Side-chain chemistry at a nanobody interface with an HNH nuclease domain-containing protein

A surface that mixes charged and nonpolar groups poses a chemical problem: a binder must cover the nonpolar atoms without depriving the polar ones of partners. Such a surface lay near the N-terminus of the target, an HNH nuclease domain-containing protein from Gammaproteobacteria. All structures and outcomes described here were computed, and none was tested by experiment.

Target sequence: MKIWKETKYEYYVVSNEGDVFNTKTETLLKLTPSKSNGYYKVTLSVKGGDSRTVEVHRLIAETFIERDESLKLVVDHIDGNPLNNHVDNLQWITQKENMAKAKNKRSWNRFTEEEKVQIIDAWNTGKYSYIGITSYFNQLWNRNTTRHSYTRIIKQA

Starting nanobody: DVQLVESGGGLVNPGGSLRLSCAASGRTSSLKTMGWFRQAPGKEREFVVAIRGGEIFADAVSLEGRFTISRDNAKNTVYLQINSLRPEDTAVYYCASSTRRLGWLPMKPGDYDYWGQGTLVTVSS

The two are predicted to dock like this:
């Protein structure tokens, strides 16, 4: 399902598929990879007639994915493709975790049966969103696992 | 023309769930967008969620996925599933619809041509 949400920038909305739309001009922004790092960037008009260039993956993650704002976090492309800005391919990680990911590759999608039960039980309380469950258990278990992995467990129950 | 009738409101405990319904009648074949707004006492009417074709339009992160819209085209009805209800969700909930394609984002009251009379949701404190 395609979902659109307002960003913190007036007149700009983003989709869970990585689109950026300007509601004032009614135009879909053309995404161009930066030569320096390969990330999509867009230039947004902000208050006072100024402009601001932002990374699309960060704009998407800030809009769709809850984070602990007390932590210094960066946005990671889970599959390693800097052009894949689908929300399911984005996650918040610390810089230390980002460096560790570059050195070590692990299966982030495996849960034990006990862990699956705990995920389902937390969902059934009604206290958590999908994003909230992901943040809660990643912190509890010291994991860096995608929201998709958690929602798959919940939807299969 | 088009008439919209909401139902399913009521009094619920915090943490509970409600499913609101909005049945559309009249010239419903021209409707492009259907959505939900709410108005708490003393506040402006605010956008909750909308559906247009296969696309969903949701408010910012503050709603945390607790509000899910669905549509039954055969019945010309949209539903609002509200989970994990909180006292601040207490409001009159309005169904709205539009025949127009104006505005890429159907998130403002002015984007909507038809309105229901509203259904009250009260979450006990």
């Amino acid at each position: 399902m395609k979902i659109w949400k307002e960003t913190k920038y007036e007149y700009y909305v983003v989709s869970n598929e990585g689109d950026v739309f300007n509601t004032k001009t009614e135009t879909l922004l053309k995404l161009t990879p930066s030569k320096s790092n390969g990330y999509y960037k867009v230039t947004l008009s902000v208050k006072g007639g100024d402009s601001r260039t932002v990374e699309v993956h960060r704009l998407i993650a800030e809009t769709f994915i809850e984070r602990d704002e007390s932590l210094k976090l960066v946005v990671d492309h889970i599959d390693g493709n800097p052009l894949n800005n689908h929300v399911d391919n984005l996650q918040w990680i610390t810089q230390k975790e980002n460096m560790a990911k570059a050195k070590n590759k692990r299966s982030w999608n495996r849960f034990t049966e006990e862990e699956k039960v705990q995920i389902i039980d937390a969902w059934n309380t009604g206290k958590y969103s999908y994003i909230g469950i992901t943040s809660y258990f990643n912190q509890l278990w010291n994991r860096n696992t995608t929201r998709h992995s958690y929602t798959r467990i919940i939807k299969q129950a | 023309d088009v008439q919209l009738v909401e139902s399913g409101g009521g009094l619920v405990n915090p943490g509970g769930s409600l499913r609101l319904s909005c049945a559309a009648s009249g010239r419903t074949s021209s409707l492009k967008t259907m959505g939900w707004f709410r108005q708490a006492p003393g506040k402006e009417r605010e956008f909750v969620v909308a559906i247009r074709g296969g696309e969903i339009f949701a408010d910012a992160v503050s709603l945390e996925g607790r509000f899910t819209i669905s549509r039954d085209n055969a019945k010309n009805t949209v539903y609002l599933q509200i989970n994990s209800l909180r006292p601040e969700d207490t409001a009159v909930y309005y169904c709205a619809s539009s025949t127009r394609r104006l505005g890429w984002l159907p998130m403002k009251p002015g984007d909507y041509d038809y309105w229901g009379q509203g259904t009250l949701v009260t979450v006990s404190s």

Residues were numbered sequentially along each chain, not by an antibody scheme. Every edit was made in the nanobody, and each design was compared with the parent, the best design up to that point. The starting nanobody, the first parent, could not be placed on the target with confidence.

1. With F57A in CDR2 and L105S in CDR3, the modelled interface deteriorated. Both edits replaced a hydrophobic side chain with a small one, but neither design had a reliable binding mode, so no contact could account for the difference.

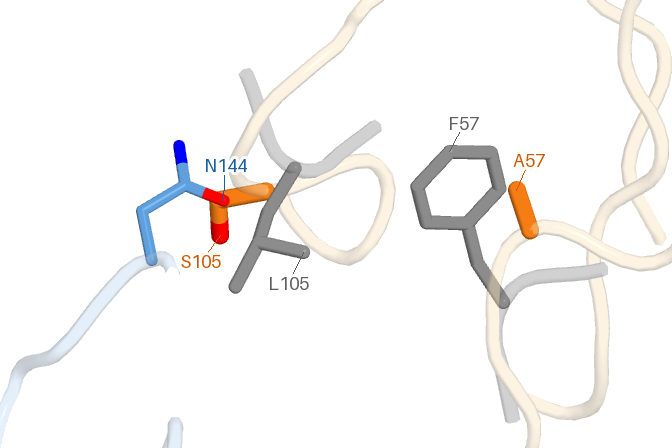
F57A and L105S near target Asn144, with the old binder laid onto the new pose, old side chains in gray, new ones in orange and target residues in blue. The close-ups each come from a single predicted structure, whose polar contacts are dashed; the text follows the consensus of the predictions, so the two can differ.

2. M107I in CDR3 was disfavored by the calculation. A flexible side chain became a branched one, but placement remained uncertain and the cause could not be traced.

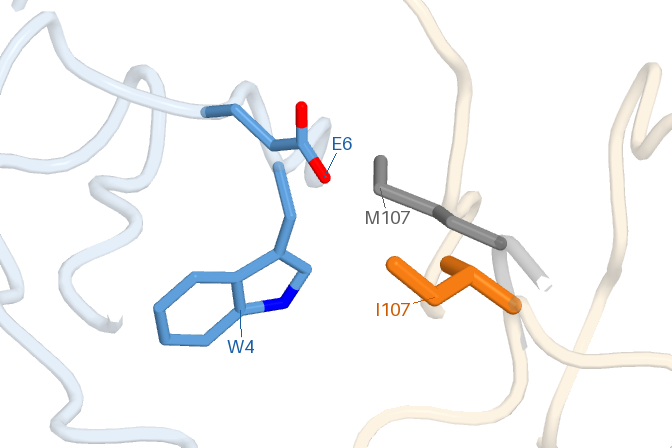
M107I with target Trp4 and Glu6.

3. Together, W104F and L105A left predicted affinity essentially unchanged. Shrinking these neighbouring CDR3 residues produced no dependable pose, and the starting nanobody remained the parent.

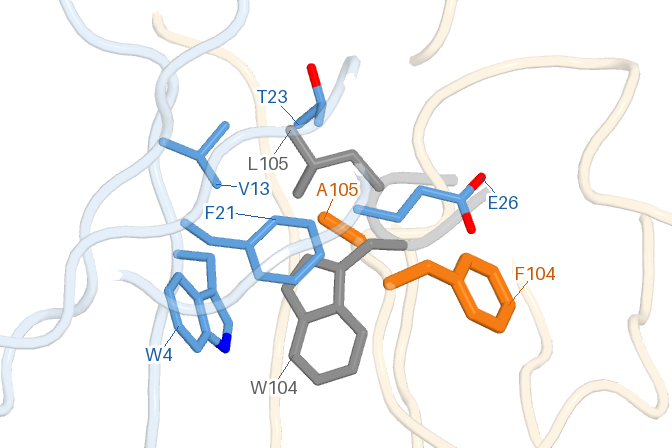
W104F and L105A with target Trp4, Val13, Phe21, Thr23 and Glu26.

4. L105W improved the modelled interface greatly. Whereas the leucine design had no settled position, the new tryptophan lay against target Trp4, Lys5, Glu6, Val13 and Thr23 and hydrogen-bonded to Glu6. Its broad indole, largely nonpolar but carrying an NH group, plausibly suited this mixed patch. This design became the parent.

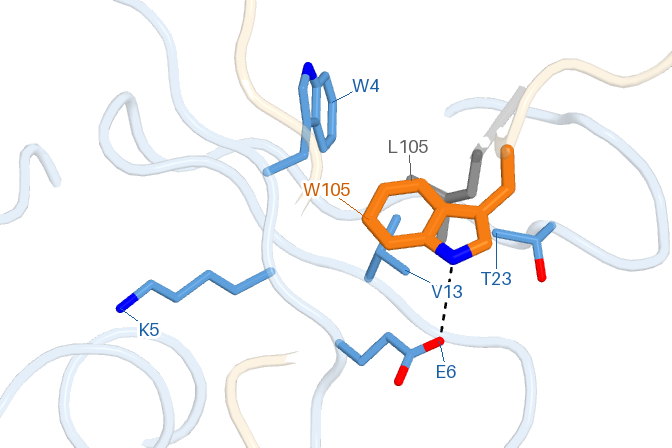
L105W with target Trp4, Lys5, Glu6, Val13 and Thr23.

5. The combination of F57W and W104I was predicted to be severely damaging. In the parent, binder Phe57 rested on target Trp4, while binder Trp104 covered target Trp4, Val13, Phe21 and Glu26 and made a backbone hydrogen bond to Glu26. The edited design could no longer be placed reliably. Crowding at 57 or loss of the ring at 104 could have been responsible.

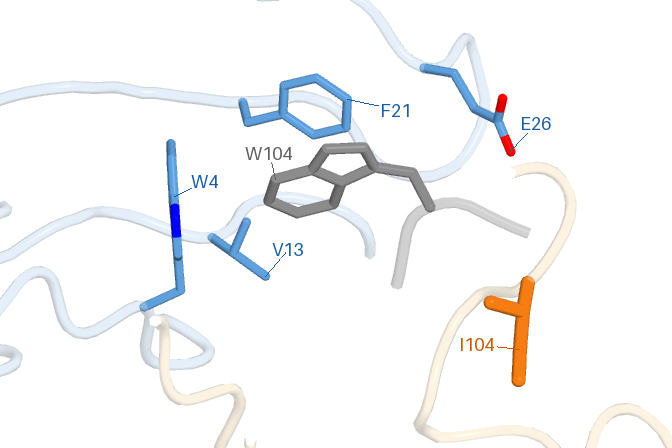
W104I, laid onto the parent's pose, with target Trp4, Val13, Phe21 and Glu26.

6. Predicted affinity decreased sharply with R101Y in CDR3, and the pose became uncertain. Binder Arg101 had only grazed target Glu26. Its positive charge may have complemented that carboxylate, but so slight a contact did not explain so large an effect.

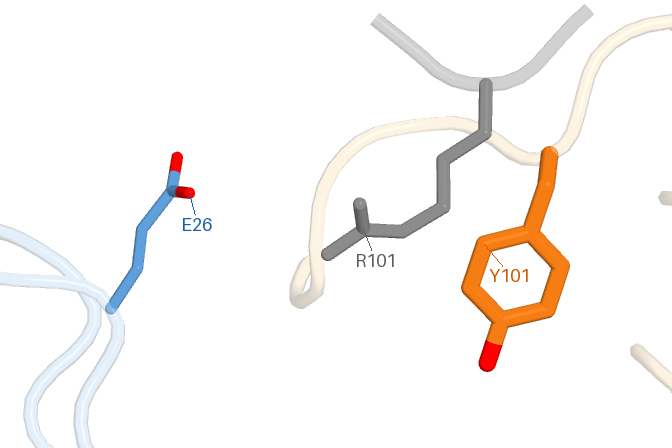
R101Y with target Glu26.

7. E55D together with the reversion W105L was strongly disfavored, leaving no well-defined complex. Binder Glu55 had lain against target Lys2 and hydrogen-bonded to Trp4, and the shorter aspartate may have lacked the reach. Given design 4, removing the indole at 105 could have sufficed, so the effect of E55D remained unknown.

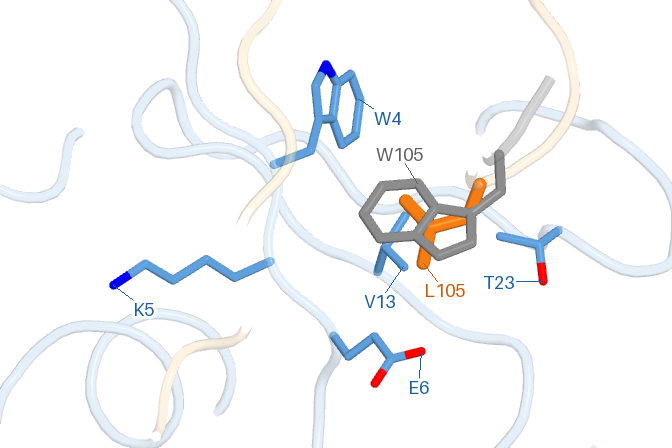
W105L with target Trp4, Lys5, Glu6, Val13 and Thr23.

8. G54S and A58G, both in CDR2, were jointly predicted to be advantageous. Position 54 only brushed target Met1 and Lys2, before and after. Position 58 kept its backbone pairing with target Trp4 but lost that with Glu6, and binder Glu55 gained packing against Trp4. The loop may have settled differently, although neither edit could be credited alone. Both were carried into the new parent.

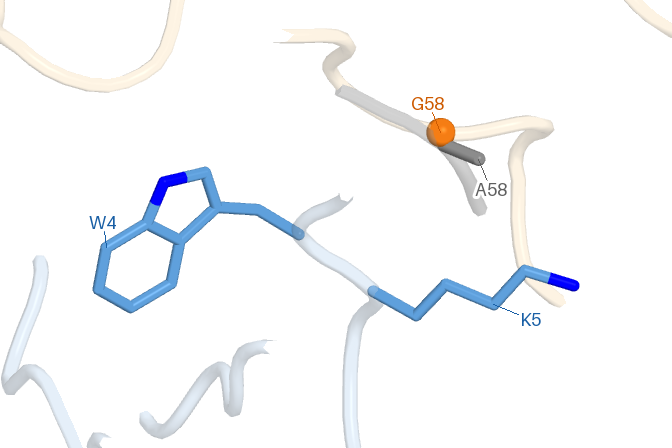
A58G with target Trp4 and Lys5.

9. With W104Y, the modelled interface deteriorated. The tryptophan had spanned target Trp4, Val13, Phe21 and Glu26, whereas tyrosine made only marginal contact with Phe21. Binder Trp105 also drew away from target Lys5 and Glu6. The hydroxyl may have been hard to accommodate on this largely nonpolar patch, displacing the loop.

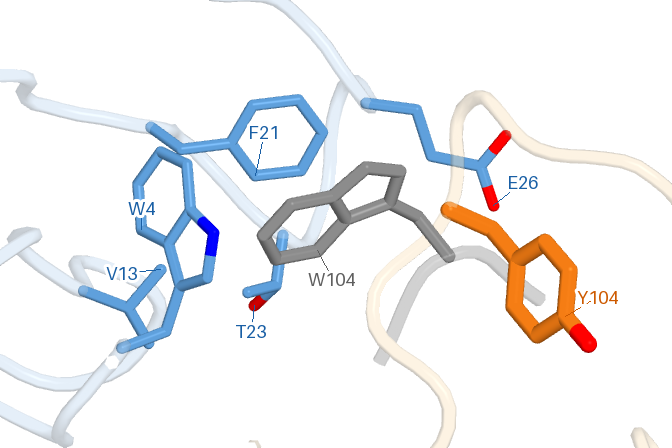
W104Y with target Trp4, Val13, Phe21, Thr23 and Glu26.

10. E55Q and I56V together caused a large decrease in predicted affinity. Glutamine kept the packing on target Lys2 and Trp4 and hydrogen-bonded to Trp4, but could not preserve the parent's salt bridge to Lys2. Valine retained the backbone pairing with Lys2 and Trp4 and the contact with Met1, yet no longer reached target Ile3. Either loss might have mattered.

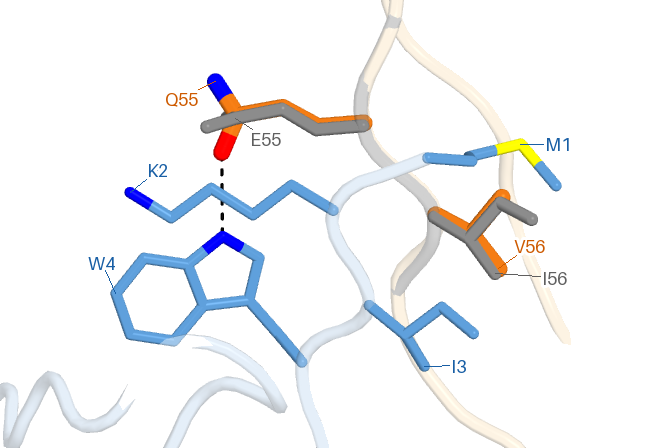
E55Q and I56V with target Met1, Lys2, Ile3 and Trp4.

11. The calculation strongly disfavored W105F. Phenylalanine still met target Trp4, Val13 and Thr23 but lost the tryptophan's contacts with Lys5 and Glu6, and binder Glu55 ceased to pack against Trp4. As with leucine, hydrophobicity alone seemed insufficient; the full span of the indole was probably needed.

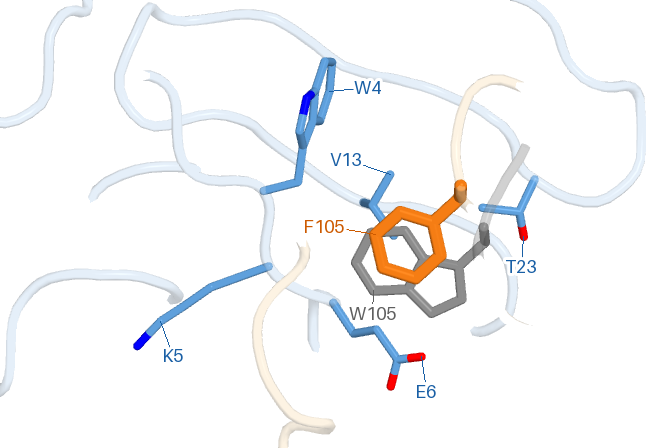
W105F with target Trp4, Lys5, Glu6, Val13 and Thr23.

12. Predicted affinity increased substantially with W104F. Phenylalanine kept the contacts with target Trp4, Val13 and Phe21 and the backbone hydrogen bond to Glu26, giving up only the packing against Glu26. No new contact explained the gain, but a compact ring without polar atoms may have fitted better than tryptophan or tyrosine. In design 3, any benefit had perhaps been hidden by the absence of binder Trp105. This design became the parent.

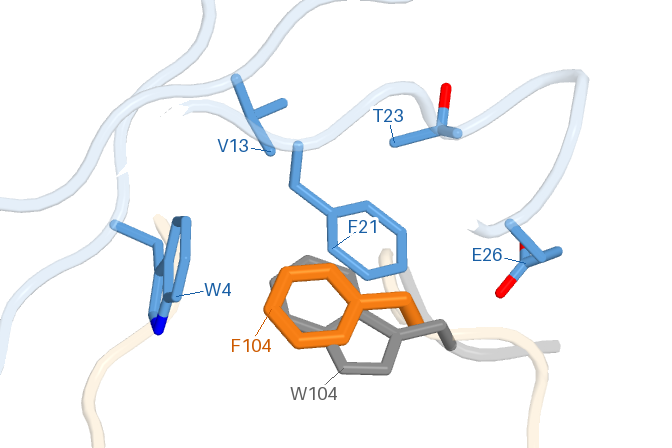
W104F with target Trp4, Val13, Phe21, Thr23 and Glu26.

13. G58I made the modelled interface deteriorate markedly. Isoleucine retained the glycine's backbone pairing with target Trp4 and added packing on Ile3 and Lys5. However, binder Asp59 came close to the like-charged target Glu6, and binder Phe104 lost touch with target Val13. The added bulk apparently shifted the nanobody at a cost exceeding the value of the new contacts.

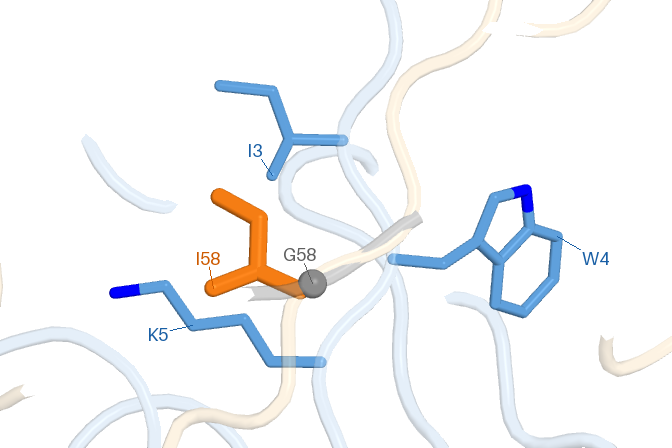
G58I with target Ile3, Trp4 and Lys5.

14. G58L was predicted to be highly damaging. Unlike glycine, leucine lay against target Ile3 and Lys5, and backbone hydrogen bonds formed from binder Leu58 and Ala60 to target Glu6 and from binder Ser62 to target Lys5. Yet binder Phe104 again left target Val13, and binder Glu64 approached another carboxylate, target Glu66. The similar results for two differently branched residues suggested that size was the difficulty.

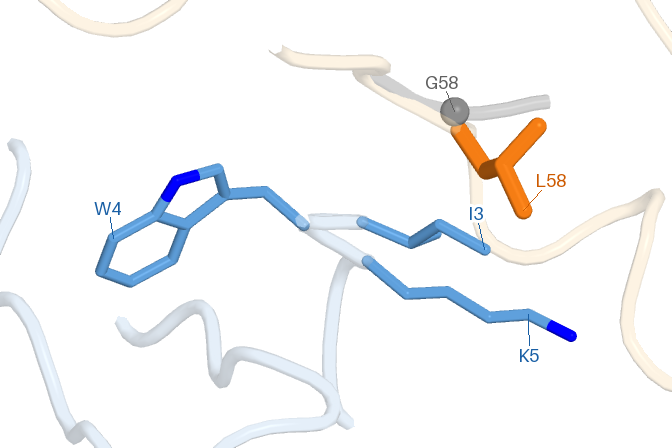
G58L with target Ile3, Trp4 and Lys5.

15. F57M lowered predicted affinity steeply. Methionine touched target Trp4 as phenylalanine had, but binder Phe104 lost both its contact with target Val13 and its backbone hydrogen bond to Glu26. The rigid phenyl ring at 57 may therefore have helped to position CDR3.

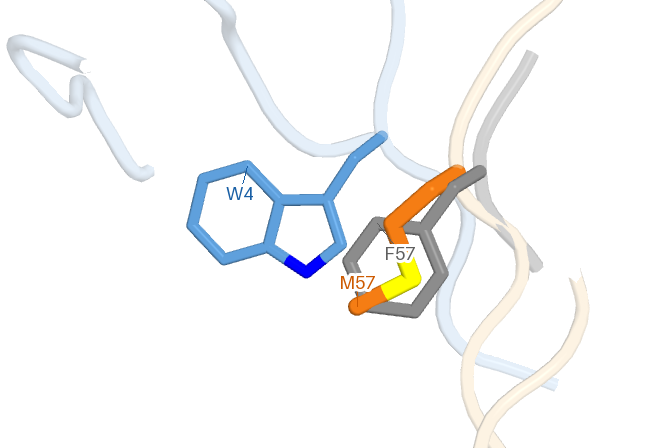
F57M with target Trp4.

16. Under F104L, the modelled interface deteriorated considerably. Leucine still reached target Trp4 and Phe21, but the Val13 contact and the backbone hydrogen bond to Glu26 disappeared. An aliphatic side chain presumably could not cover the patch as the flat ring had.

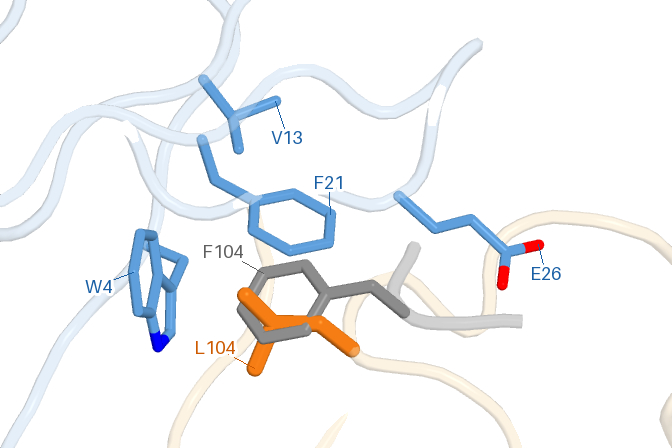
F104L with target Trp4, Val13, Phe21 and Glu26.

The best design overall was design 12, carrying G54S, A58G, W104F and L105W. Its interface was predicted with confidence and was greatly favored over that of the starting nanobody.

Final sequence: DVQLVESGGGLVNPGGSLRLSCAASGRTSSLKTMGWFRQAPGKEREFVVAIRGSEIFGDAVSLEGRFTISRDNAKNTVYLQINSLRPEDTAVYYCASSTRRLGFWPMKPGDYDYWGQGTLVTVSS

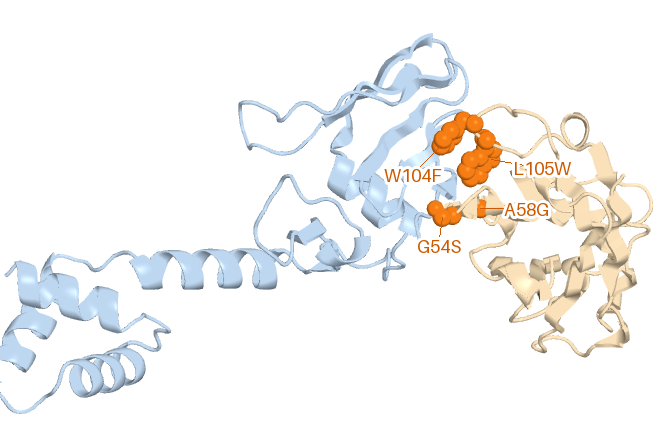
The final complex, with the target in pale blue, the binder in pale orange and side chains that differ from the start as orange spheres.

The predictions favored a binder that surrounded target Trp4 with two loops. In CDR3, they preferred tryptophan at 105, extending from target Val13 and Thr23 to Lys5 and Glu6, and phenylalanine at 104, covering Trp4, Val13 and Phe21. In CDR2, they favored backbone pairing from positions 56 and 58 to the target's N-terminal segment, with phenylalanine at 57 and glycine at 58, the latter introduced alongside Ser54. Binder Glu55 beside target Lys2 and binder Ile56 against target Met1 and Ile3 also appeared worth keeping, although neither was edited alone. Framework Val61 added a contact with target Glu6.

The calculation disfavored smaller side chains at 105, tyrosine or leucine at 104, methionine at 57 and tyrosine in place of binder Arg101. It also disfavored bulk at 58, where extra contacts came with like charges drawn together and with binder Phe104 displaced from target Val13.